# Nanobody design against UPF0235 protein H7039_15400

The site on UPF0235 protein H7039_15400, from a Bryobacteraceae bacterium, posed a problem of mixed chemistry. A binder had to cover nonpolar side chains on two helices while also meeting an acidic loop and strand, with their charges and exposed backbone. All structures and outcomes here were computed, and none was tested by experiment.

Target sequence: MVELLARLRLEGSLTLTLKVVPKSSCDEVIGFLDNGSLKVKVTAAPDKGKANAAVCALLASAFGVAQSKVELLRGLSSSTKQVRISA

Starting nanobody: QVQLQESGGGLEQPGGSLRLSCATSGVTGSIYNIGWYRQAPGKQRELVATFVLGDYITYADFVEGRFTISRDNAKNTVYLQMNGLRPEDTAVYYCHAILENPRTGSLRAYWGQGTQVTVSS

This is the structural model for those sequences.
């Protein structure tokens, strides 16, 4: 996470591929999978709007940016999602 | 057991001030970030202000310099000083933390119960 924060600050934006597990017991950033995806857990149901909002909120918090700076680019109805985070 | 306890909410007039407090207890890992979110009725929960990786501070654009986040580590307490209150600031304000799990290194989010801030129109 520290290296990603540094890259965000230097480059102004960051694009990540996520693996999202909905209906978890907590909101949690687990870590990178072997394929380079960032695994995240959210408590929200897999309902498209709820889980997506929870993922954006969790990442905004973890990167210390406003939620509007986290944009879901792909995977609105998929457990594999792509997001852009802007500084 | 990690606990986040908010206080300081209430009813204010436009232009008024409130100071919110978040007392933390039961923390056994590192605090990755800690700060404030808010949720107005029918709206998404949104970042207000947060500390990230110790002393780095982020404010939402809508804060516009009106709010200041601070902390007292001796008291395990984080504050939000809210000045220039507006009716659109009416919301439940939540303390929020991300803690590093000492066993796995994962980052887990925790929420307080919330404190109501109401700014009359």
């Amino acid at each position: 996470m520290v290296e990603l924060l540094a890259r965000l600050r230097l480059e102004g934006s960051l694009t990540l591929t996520l693996k999202v597990v909905p209906k978890s017991s907590c909101d949690e950033v687990i870590g990178f999978l072997d394929n380079g995806s960032l695994k995240v857990k959210v408590t929200a149901a897999p309902d498209k709007g709820k889980a997506n909002a929870a993922v954006c909120a969790l990442l905004a918090s973890a990167f210390g940016v406003a939620q509007s700076k986290v944009e879901l680019l792909r995977g609105l109805s998929s457990s594999t999602k792509q997001v852009r985070i802007s500084a | 057991q990690v606990q986040l306890q908010e206080s300081g909410g209430g009813l204010e007039q436009p232009g008024g001030s409130l100071r919110l407090s978040c007392a933390t207890s039961g923390v056994t890992g590192s605090i990755y970030n800690i700060g404030w979110y808010r949720q107005a009725p029918g709206k998404q929960r949104e970042l207000v202000a947060t500390f990230v990786l110790g002393d780095y501070i982020t404010y939402a654009d809508f804060v516009e310099g009106r709010f200041t986040i601070s902390r007292d580590n001796a008291k395990n307490t984080v504050y939000l000083q809210m000045n220039g209150l507006r009716p659109e600031d009416t919301a439940v304000y939540y303390c929020h933390a991300i803690l590093e799990n000492p066993r796995t290194g994962s980052l887990r989010a925790y929420w307080g119960q919330g404190t109501q801030v109401t700014v009359s129109s």

Residues were numbered sequentially along each chain, without an antibody numbering scheme. Each round changed the baseline, meaning the best design up to that point.

Round 1. With tyrosine 56 to methionine and serine 106 to glycine, predicted binding came out weaker than for the baseline. In CDR2, Tyr56 had rested against target Arg9, which methionine only grazed. In CDR3, Ser106 had hydrogen-bonded to target Glu28 and fitted against Glu28 and Ile30, whereas glycine hardly reached that strand. Either loss could have been responsible.

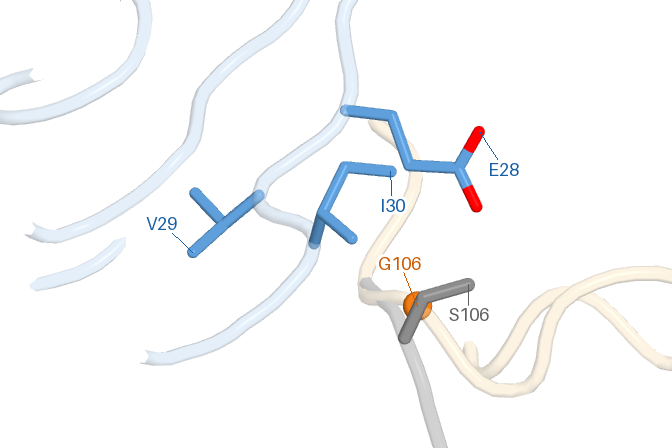
Serine 106 to glycine, with the old side chain in gray, the new residue in orange and target Glu28, Val29 and Ile30 in blue. Dashes in these pictures mark polar contacts in a single prediction; the discussion ignores those that don't recur across predictions.

Round 2. For glutamate 100 to glutamine with alanine 109 to glutamate, both in CDR3, predicted affinity improved. Neither residue at position 100 made lasting target contact. Glu109 gave up alanine's backbone hydrogen bond with target Asp27 but reached Leu58 and hydrogen-bonded to Ser61. Binder Val52 also met target Leu5, and binder Leu107 met target Val29. These gains may have outweighed placing Glu109 near the like charge of Asp27. Both changes were carried forward.

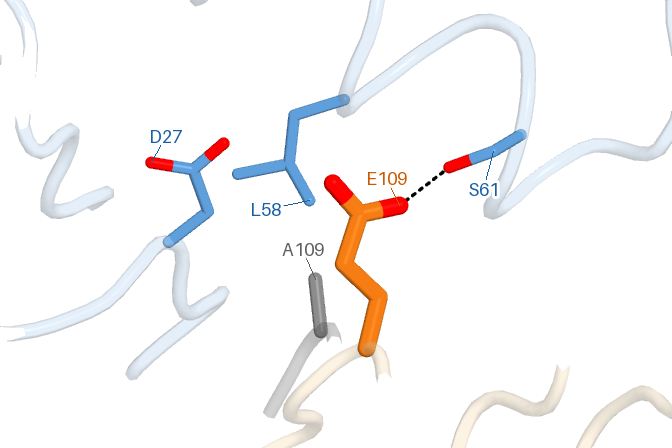
Alanine 109 to glutamate, beside target Asp27, Leu58 and Ser61.

Round 3. Isoleucine 98 to lysine with arginine 108 to tryptophan left predicted affinity greatly diminished. The variant had no reliable placement on the target. In CDR3, Ile98 had covered target Ser61 and Ala62, while Arg108 had lain against Cys26 and formed a salt bridge with Glu28. Burying a charge against the helix, or fitting a bulky ring beside the strand, may have been too costly.

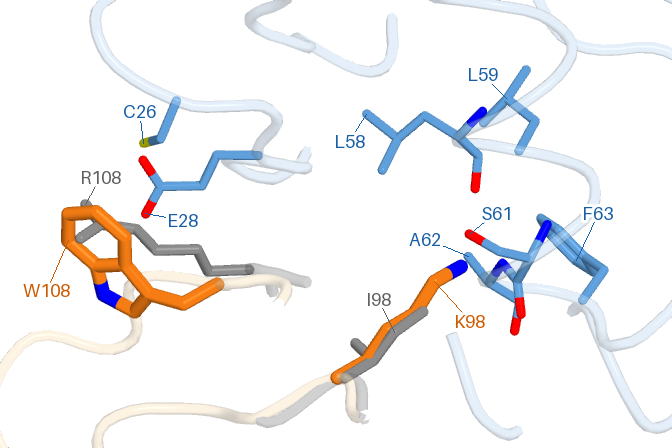
Isoleucine 98 to lysine and arginine 108 to tryptophan, laid onto the earlier pose near target Cys26, Glu28, Ser61 and Ala62.

Round 4. In the modelled complex, asparagine 33 to tyrosine with serine 106 to tryptophan bound far less favorably than the baseline. No dependable binding mode emerged. Asn33 in CDR1 had hydrogen-bonded to the backbone of target Ser61 and Ala62, and Ser106 to target Glu28. Large rings probably crowded one or both of these polar contacts.

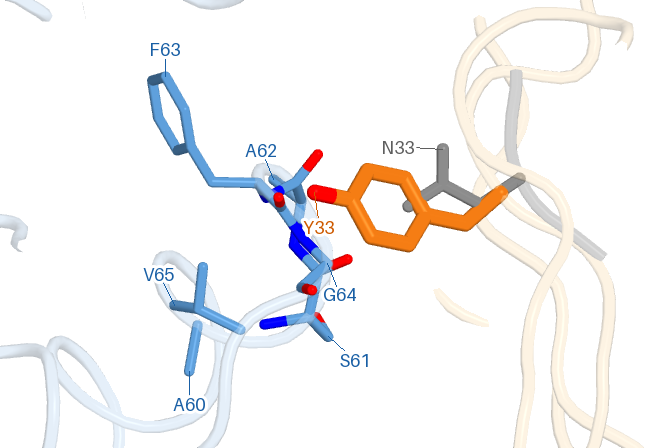
Asparagine 33 to tyrosine, laid onto the earlier pose near target Ser61, Ala62 and Gly64.

Round 5. The variant with tyrosine 56 to glutamine and serine 106 to leucine showed a steep decrease in computed affinity. Its position on the target was uncertain. Glutamine lacked the flat ring that had met target Arg9, and leucine had no hydroxyl to offer target Glu28, although their separate costs could not be told apart.

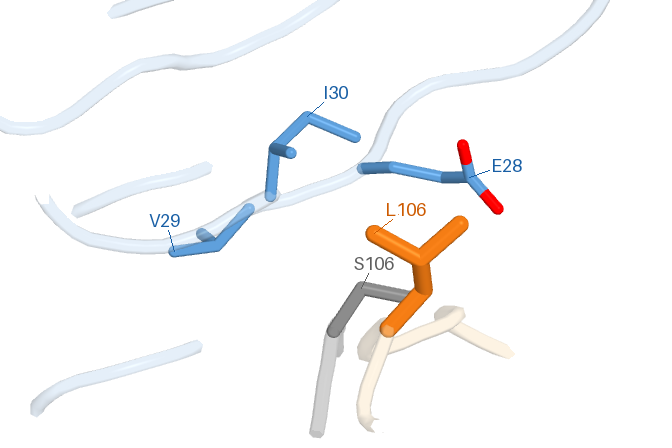
Serine 106 to leucine, beside target Glu28, Val29 and Ile30.

Round 6. With leucine 53 to alanine and arginine 108 to leucine, predicted binding came out stronger. Leu53 in CDR2 had touched target Val2 and Leu5, which alanine only brushed. Leu108 stayed against target Cys26 and Glu28 but lost arginine's salt bridge. The contacts did not explain the gain, though they suggested that the salt bridge was dispensable. Both changes joined the baseline.

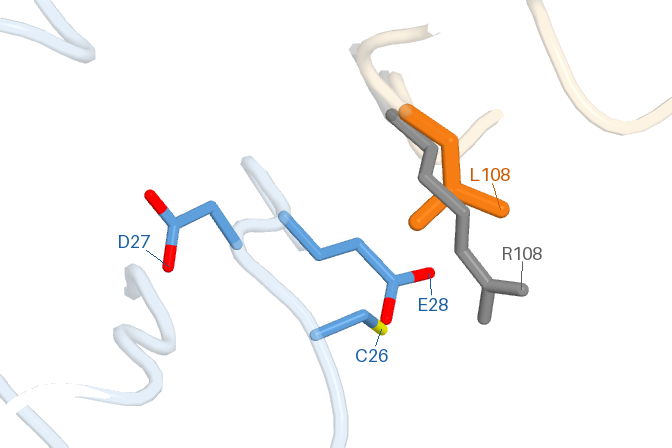
Arginine 108 to leucine, beside target Cys26, Asp27 and Glu28.

Round 7. Relative to the baseline, tyrosine 56 to aspartate with serine 106 to threonine was predicted to bind much worse. No trustworthy complex resulted, even though aspartate could in principle pair with target Arg9 and threonine retained a hydroxyl for target Glu28. Losing the ring at 56, or adding a branch at 106, may have mattered more.

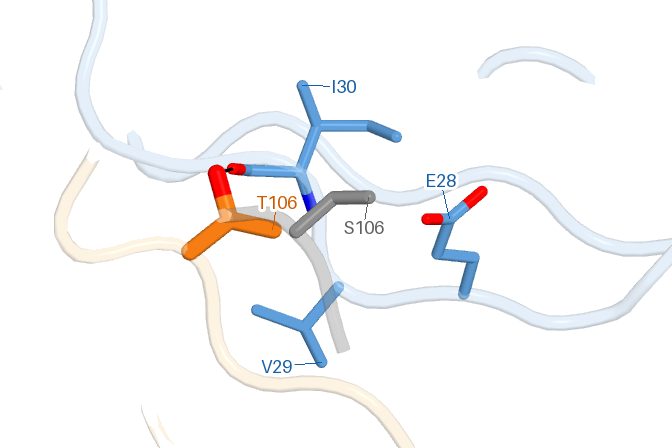
Serine 106 to threonine, beside target Glu28, Val29 and Ile30.

Round 8. For leucine 107 to tryptophan, predicted affinity declined sharply. The backbone hydrogen bond with target Val29 survived, but the ring lay against Met1 and Ala62 and gave up leucine's close fit to Val29. Binder Tyr32 gained contact with target Val2, while binder Leu108 lost target Cys26. The larger side chain seemed to disturb how CDR3 sat along the strand.

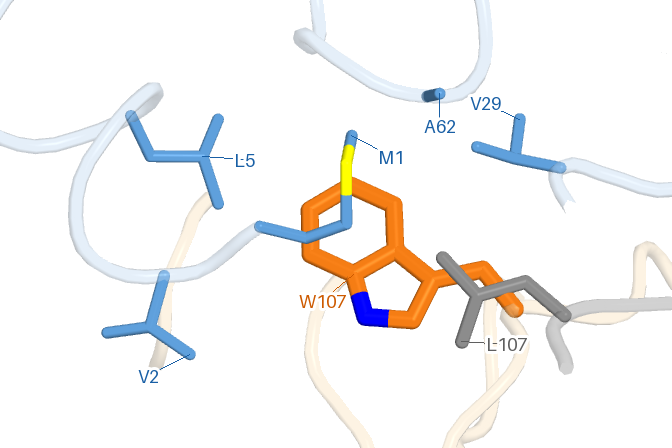
Leucine 107 to tryptophan, among target Met1, Val2, Leu5, Val29 and Ala62.

Round 9. Tyrosine 32 to phenylalanine improved predicted affinity over the baseline. This CDR1 ring had been lying against target Met1 and Leu5, and without its hydroxyl it also reached Val2. Such a nonpolar patch probably offered little to repay the cost of taking a hydroxyl out of water. The change was kept.

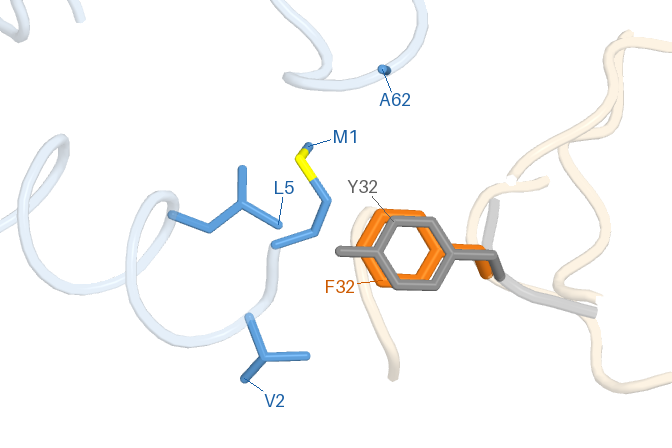
Tyrosine 32 to phenylalanine, near target Met1, Val2, Leu5 and Ala62.

Round 10. In the modelled complex, tyrosine 56 to tryptophan with threonine 58 to serine bound about as favorably as the baseline. Both CDR2 contacts persisted: the ring against target Arg9 and the hydrogen bond to the backbone of Gly64. Binder Glu109 also touched target Leu58. Another aromatic face and another small hydroxyl apparently did the same jobs, and the baseline stayed unchanged.

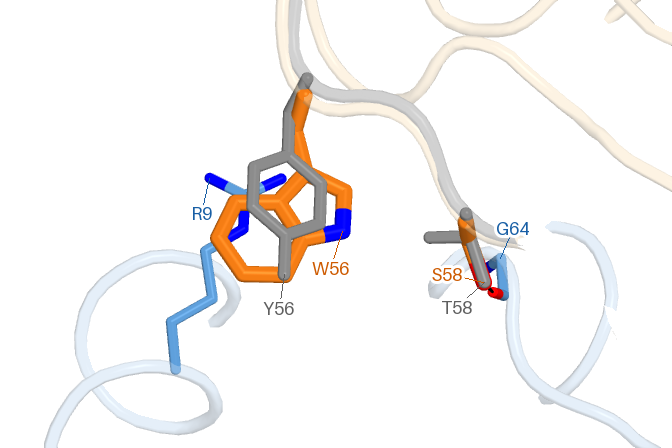
Tyrosine 56 to tryptophan and threonine 58 to serine, beside target Arg9 and Gly64.

Round 11. The variant with asparagine 33 to glutamine and serine 106 to tyrosine had greatly decreased computed affinity. It could not be placed with confidence. The amide and hydroxyl groups remained, but on longer side chains that may have overshot the backbone of target Ser61 and Ala62 or the carboxylate of Glu28.

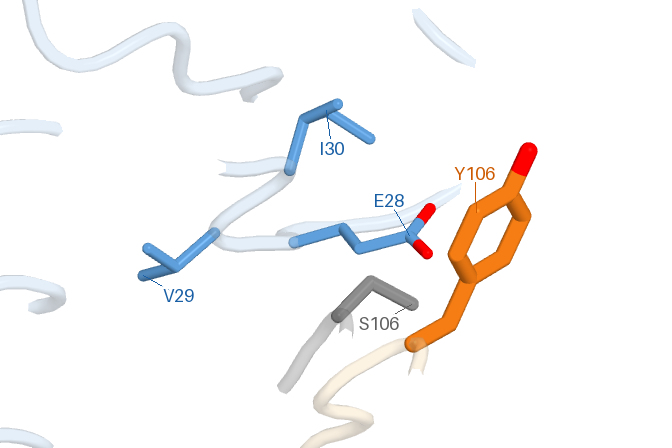
Serine 106 to tyrosine, laid onto the earlier pose beside target Glu28, Val29 and Ile30.

Round 12. With phenylalanine 32 to leucine and valine 52 to threonine, predicted binding came out weaker. Leu32 kept target Met1 and Leu5 but missed Val2. In CDR2, Thr52 traded valine's contact with target Leu5 for a hydrogen bond to Arg9. Binder Ala53 moved against target Val2 and Leu5, but the binder lost its Thr58 bond to Gly64 and its Leu108 contact with Cys26. The new contacts apparently did not repay the losses.

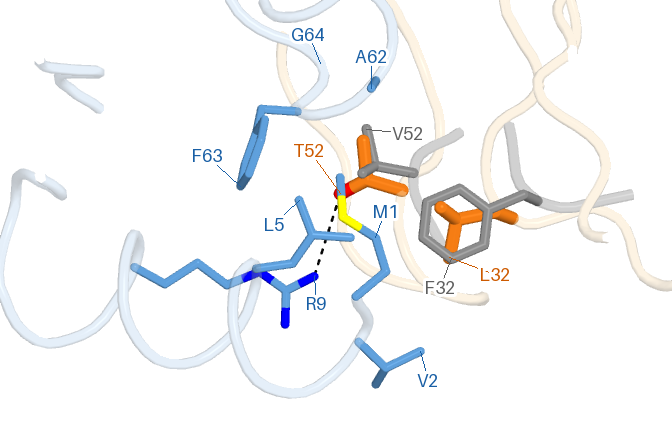
Phenylalanine 32 to leucine and valine 52 to threonine, near target Met1, Val2, Leu5 and Arg9.

Round 13. Relative to the baseline, serine 106 to glycine with leucine 107 to glutamine was predicted to bind far worse. No convincing arrangement was found. Glycine removed the hydroxyl that served target Glu28, and glutamine put a polar amide where leucine had met target Met1 and Val29. Together they probably loosened CDR3's hold on the strand.

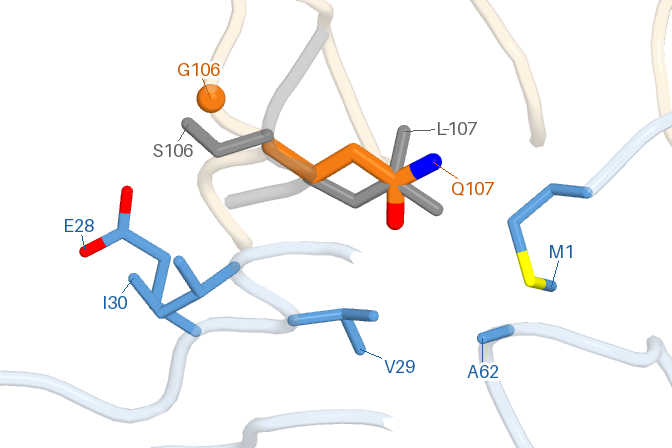
Serine 106 to glycine and leucine 107 to glutamine, laid onto the earlier pose near target Met1, Glu28, Val29 and Ile30.

Round 14. For histidine 96 to serine with glutamate 109 to lysine, predicted affinity declined. His96 in CDR3 had only skimmed target Ser61, and serine made no lasting contact. Lys109 removed the like-charge pairing with target Asp27, formed a backbone hydrogen bond with it, touched Leu58 and kept the bond to Ser61. Framework Tyr37 also hydrogen-bonded to target Ser61. These seemingly favorable contacts left the decline unexplained.

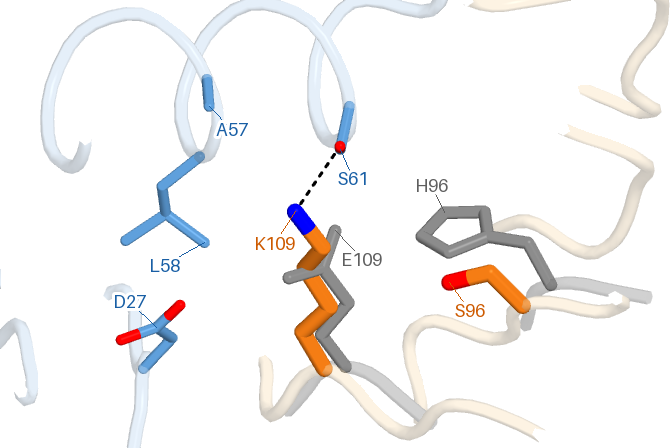
Histidine 96 to serine and glutamate 109 to lysine, near target Asp27, Leu58 and Ser61.

Round 15. Asparagine 33 to valine diminished predicted affinity against the baseline. Valine touched target Ala62 but could not reproduce the hydrogen bonds to the backbone of Ser61 and Ala62. Backbone carbonyls at the end of a helix often lack partners within it, which probably explains the value of a short amide here.

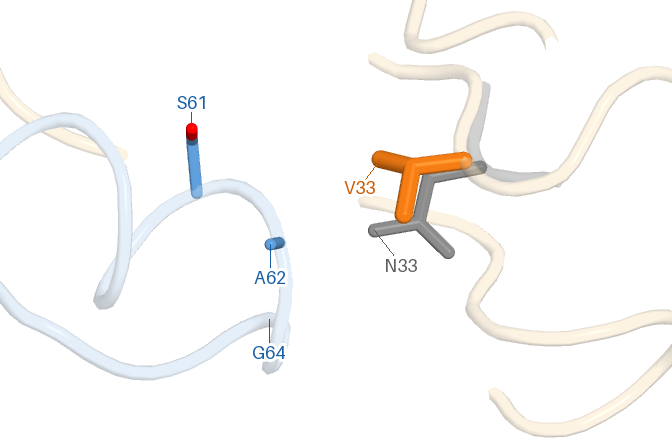
Asparagine 33 to valine, beside target Ser61, Ala62 and Gly64.

Round 16. In the modelled complex, leucine 107 to isoleucine bound much less favorably than the baseline. Isoleucine kept the contact with target Met1 and the backbone bond with Val29, and binder Glu109 gained target Leu58. Like tryptophan, however, it lost the close fit to Val29. Since leucine and isoleucine are isomers, shape seemed to matter here beyond hydrophobicity.

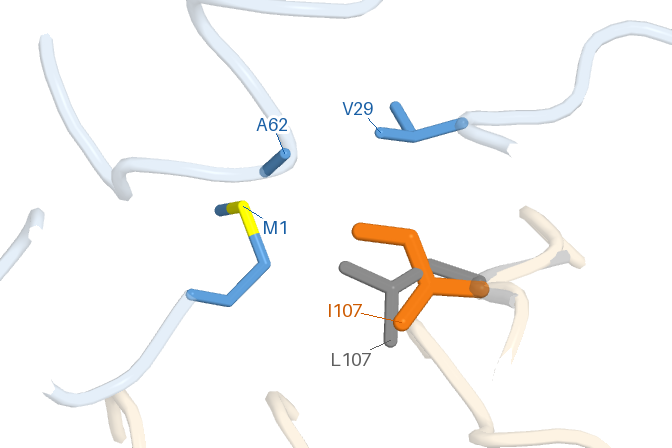
Leucine 107 to isoleucine, near target Met1, Val29 and Ala62.

Round 17. The variant with asparagine 33 to phenylalanine and isoleucine 98 to serine showed a large decrease in computed affinity. Its binding mode was unresolved. Both original residues had met target Ser61 and Ala62, so the pair plausibly deprived that helix end of both hydrogen bonds and nonpolar cover.

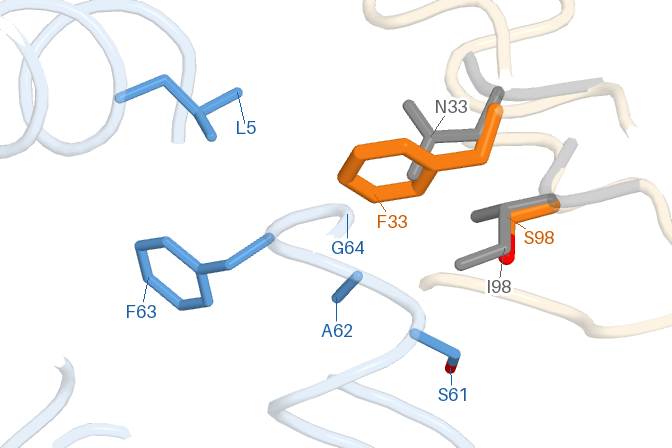
Asparagine 33 to phenylalanine and isoleucine 98 to serine, laid onto the earlier pose near target Ser61, Ala62 and Phe63.

Round 18. With phenylalanine 32 to isoleucine and isoleucine 98 to valine, predicted binding came out about equal to the baseline. Ile32 only grazed target Leu5, Val98 only grazed target Ser61 and Ala62, and binder Leu108 lost target Cys26. CDR2 may have compensated, as its Thr50 and Val52 reached target Gly64 and Val52 made a backbone hydrogen bond to Arg9. Neither change was kept.

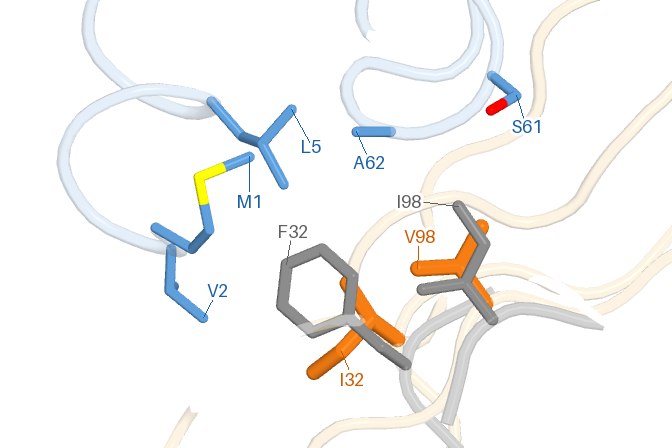
Phenylalanine 32 to isoleucine and isoleucine 98 to valine, near target Met1, Val2, Leu5, Ser61 and Ala62.

The best design overall came from round 9. It carried tyrosine 32 to phenylalanine, leucine 53 to alanine, glutamate 100 to glutamine, arginine 108 to leucine and alanine 109 to glutamate. It was predicted to bind far better than the starting nanobody, with a confidently modelled interface.

Final nanobody: QVQLQESGGGLEQPGGSLRLSCATSGVTGSIFNIGWYRQAPGKQRELVATFVAGDYITYADFVEGRFTISRDNAKNTVYLQMNGLRPEDTAVYYCHAILQNPRTGSLLEYWGQGTQVTVSS

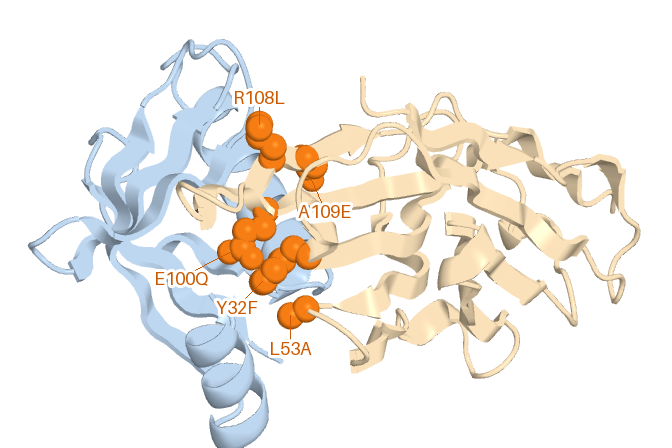
The final complex, with the target in pale blue, the binder in pale orange and side chains that differ from the start as orange spheres.

Along the target's strand, the predictions favored binder Leu107 against Val29, flanked by Ser106 bonding to Glu28 and Leu108 covering Cys26. Binder Glu109 bonded to target Ser61 despite the nearby Asp27. On the target's helices, they favored a nonpolar residue such as Phe32 over Met1, Val2 and Leu5, with Val52 alongside. They also favored Asn33 and an aliphatic residue at 98 against Ser61 and Ala62. An aromatic ring at binder position 56 suited target Arg9, a small hydroxyl at 58 suited the Gly64 backbone, and framework Leu47 covered target Val65.

The clearest changes to avoid were reshaping binder Leu107 and removing the amide of Asn33, both tested alone. Replacing Ser106, losing the ring at 56 or making position 98 polar also accompanied weaker predicted binding, though always alongside another change. Overall, the predictions favored close fit and well-placed hydrogen bonds over added bulk or simple charge matching.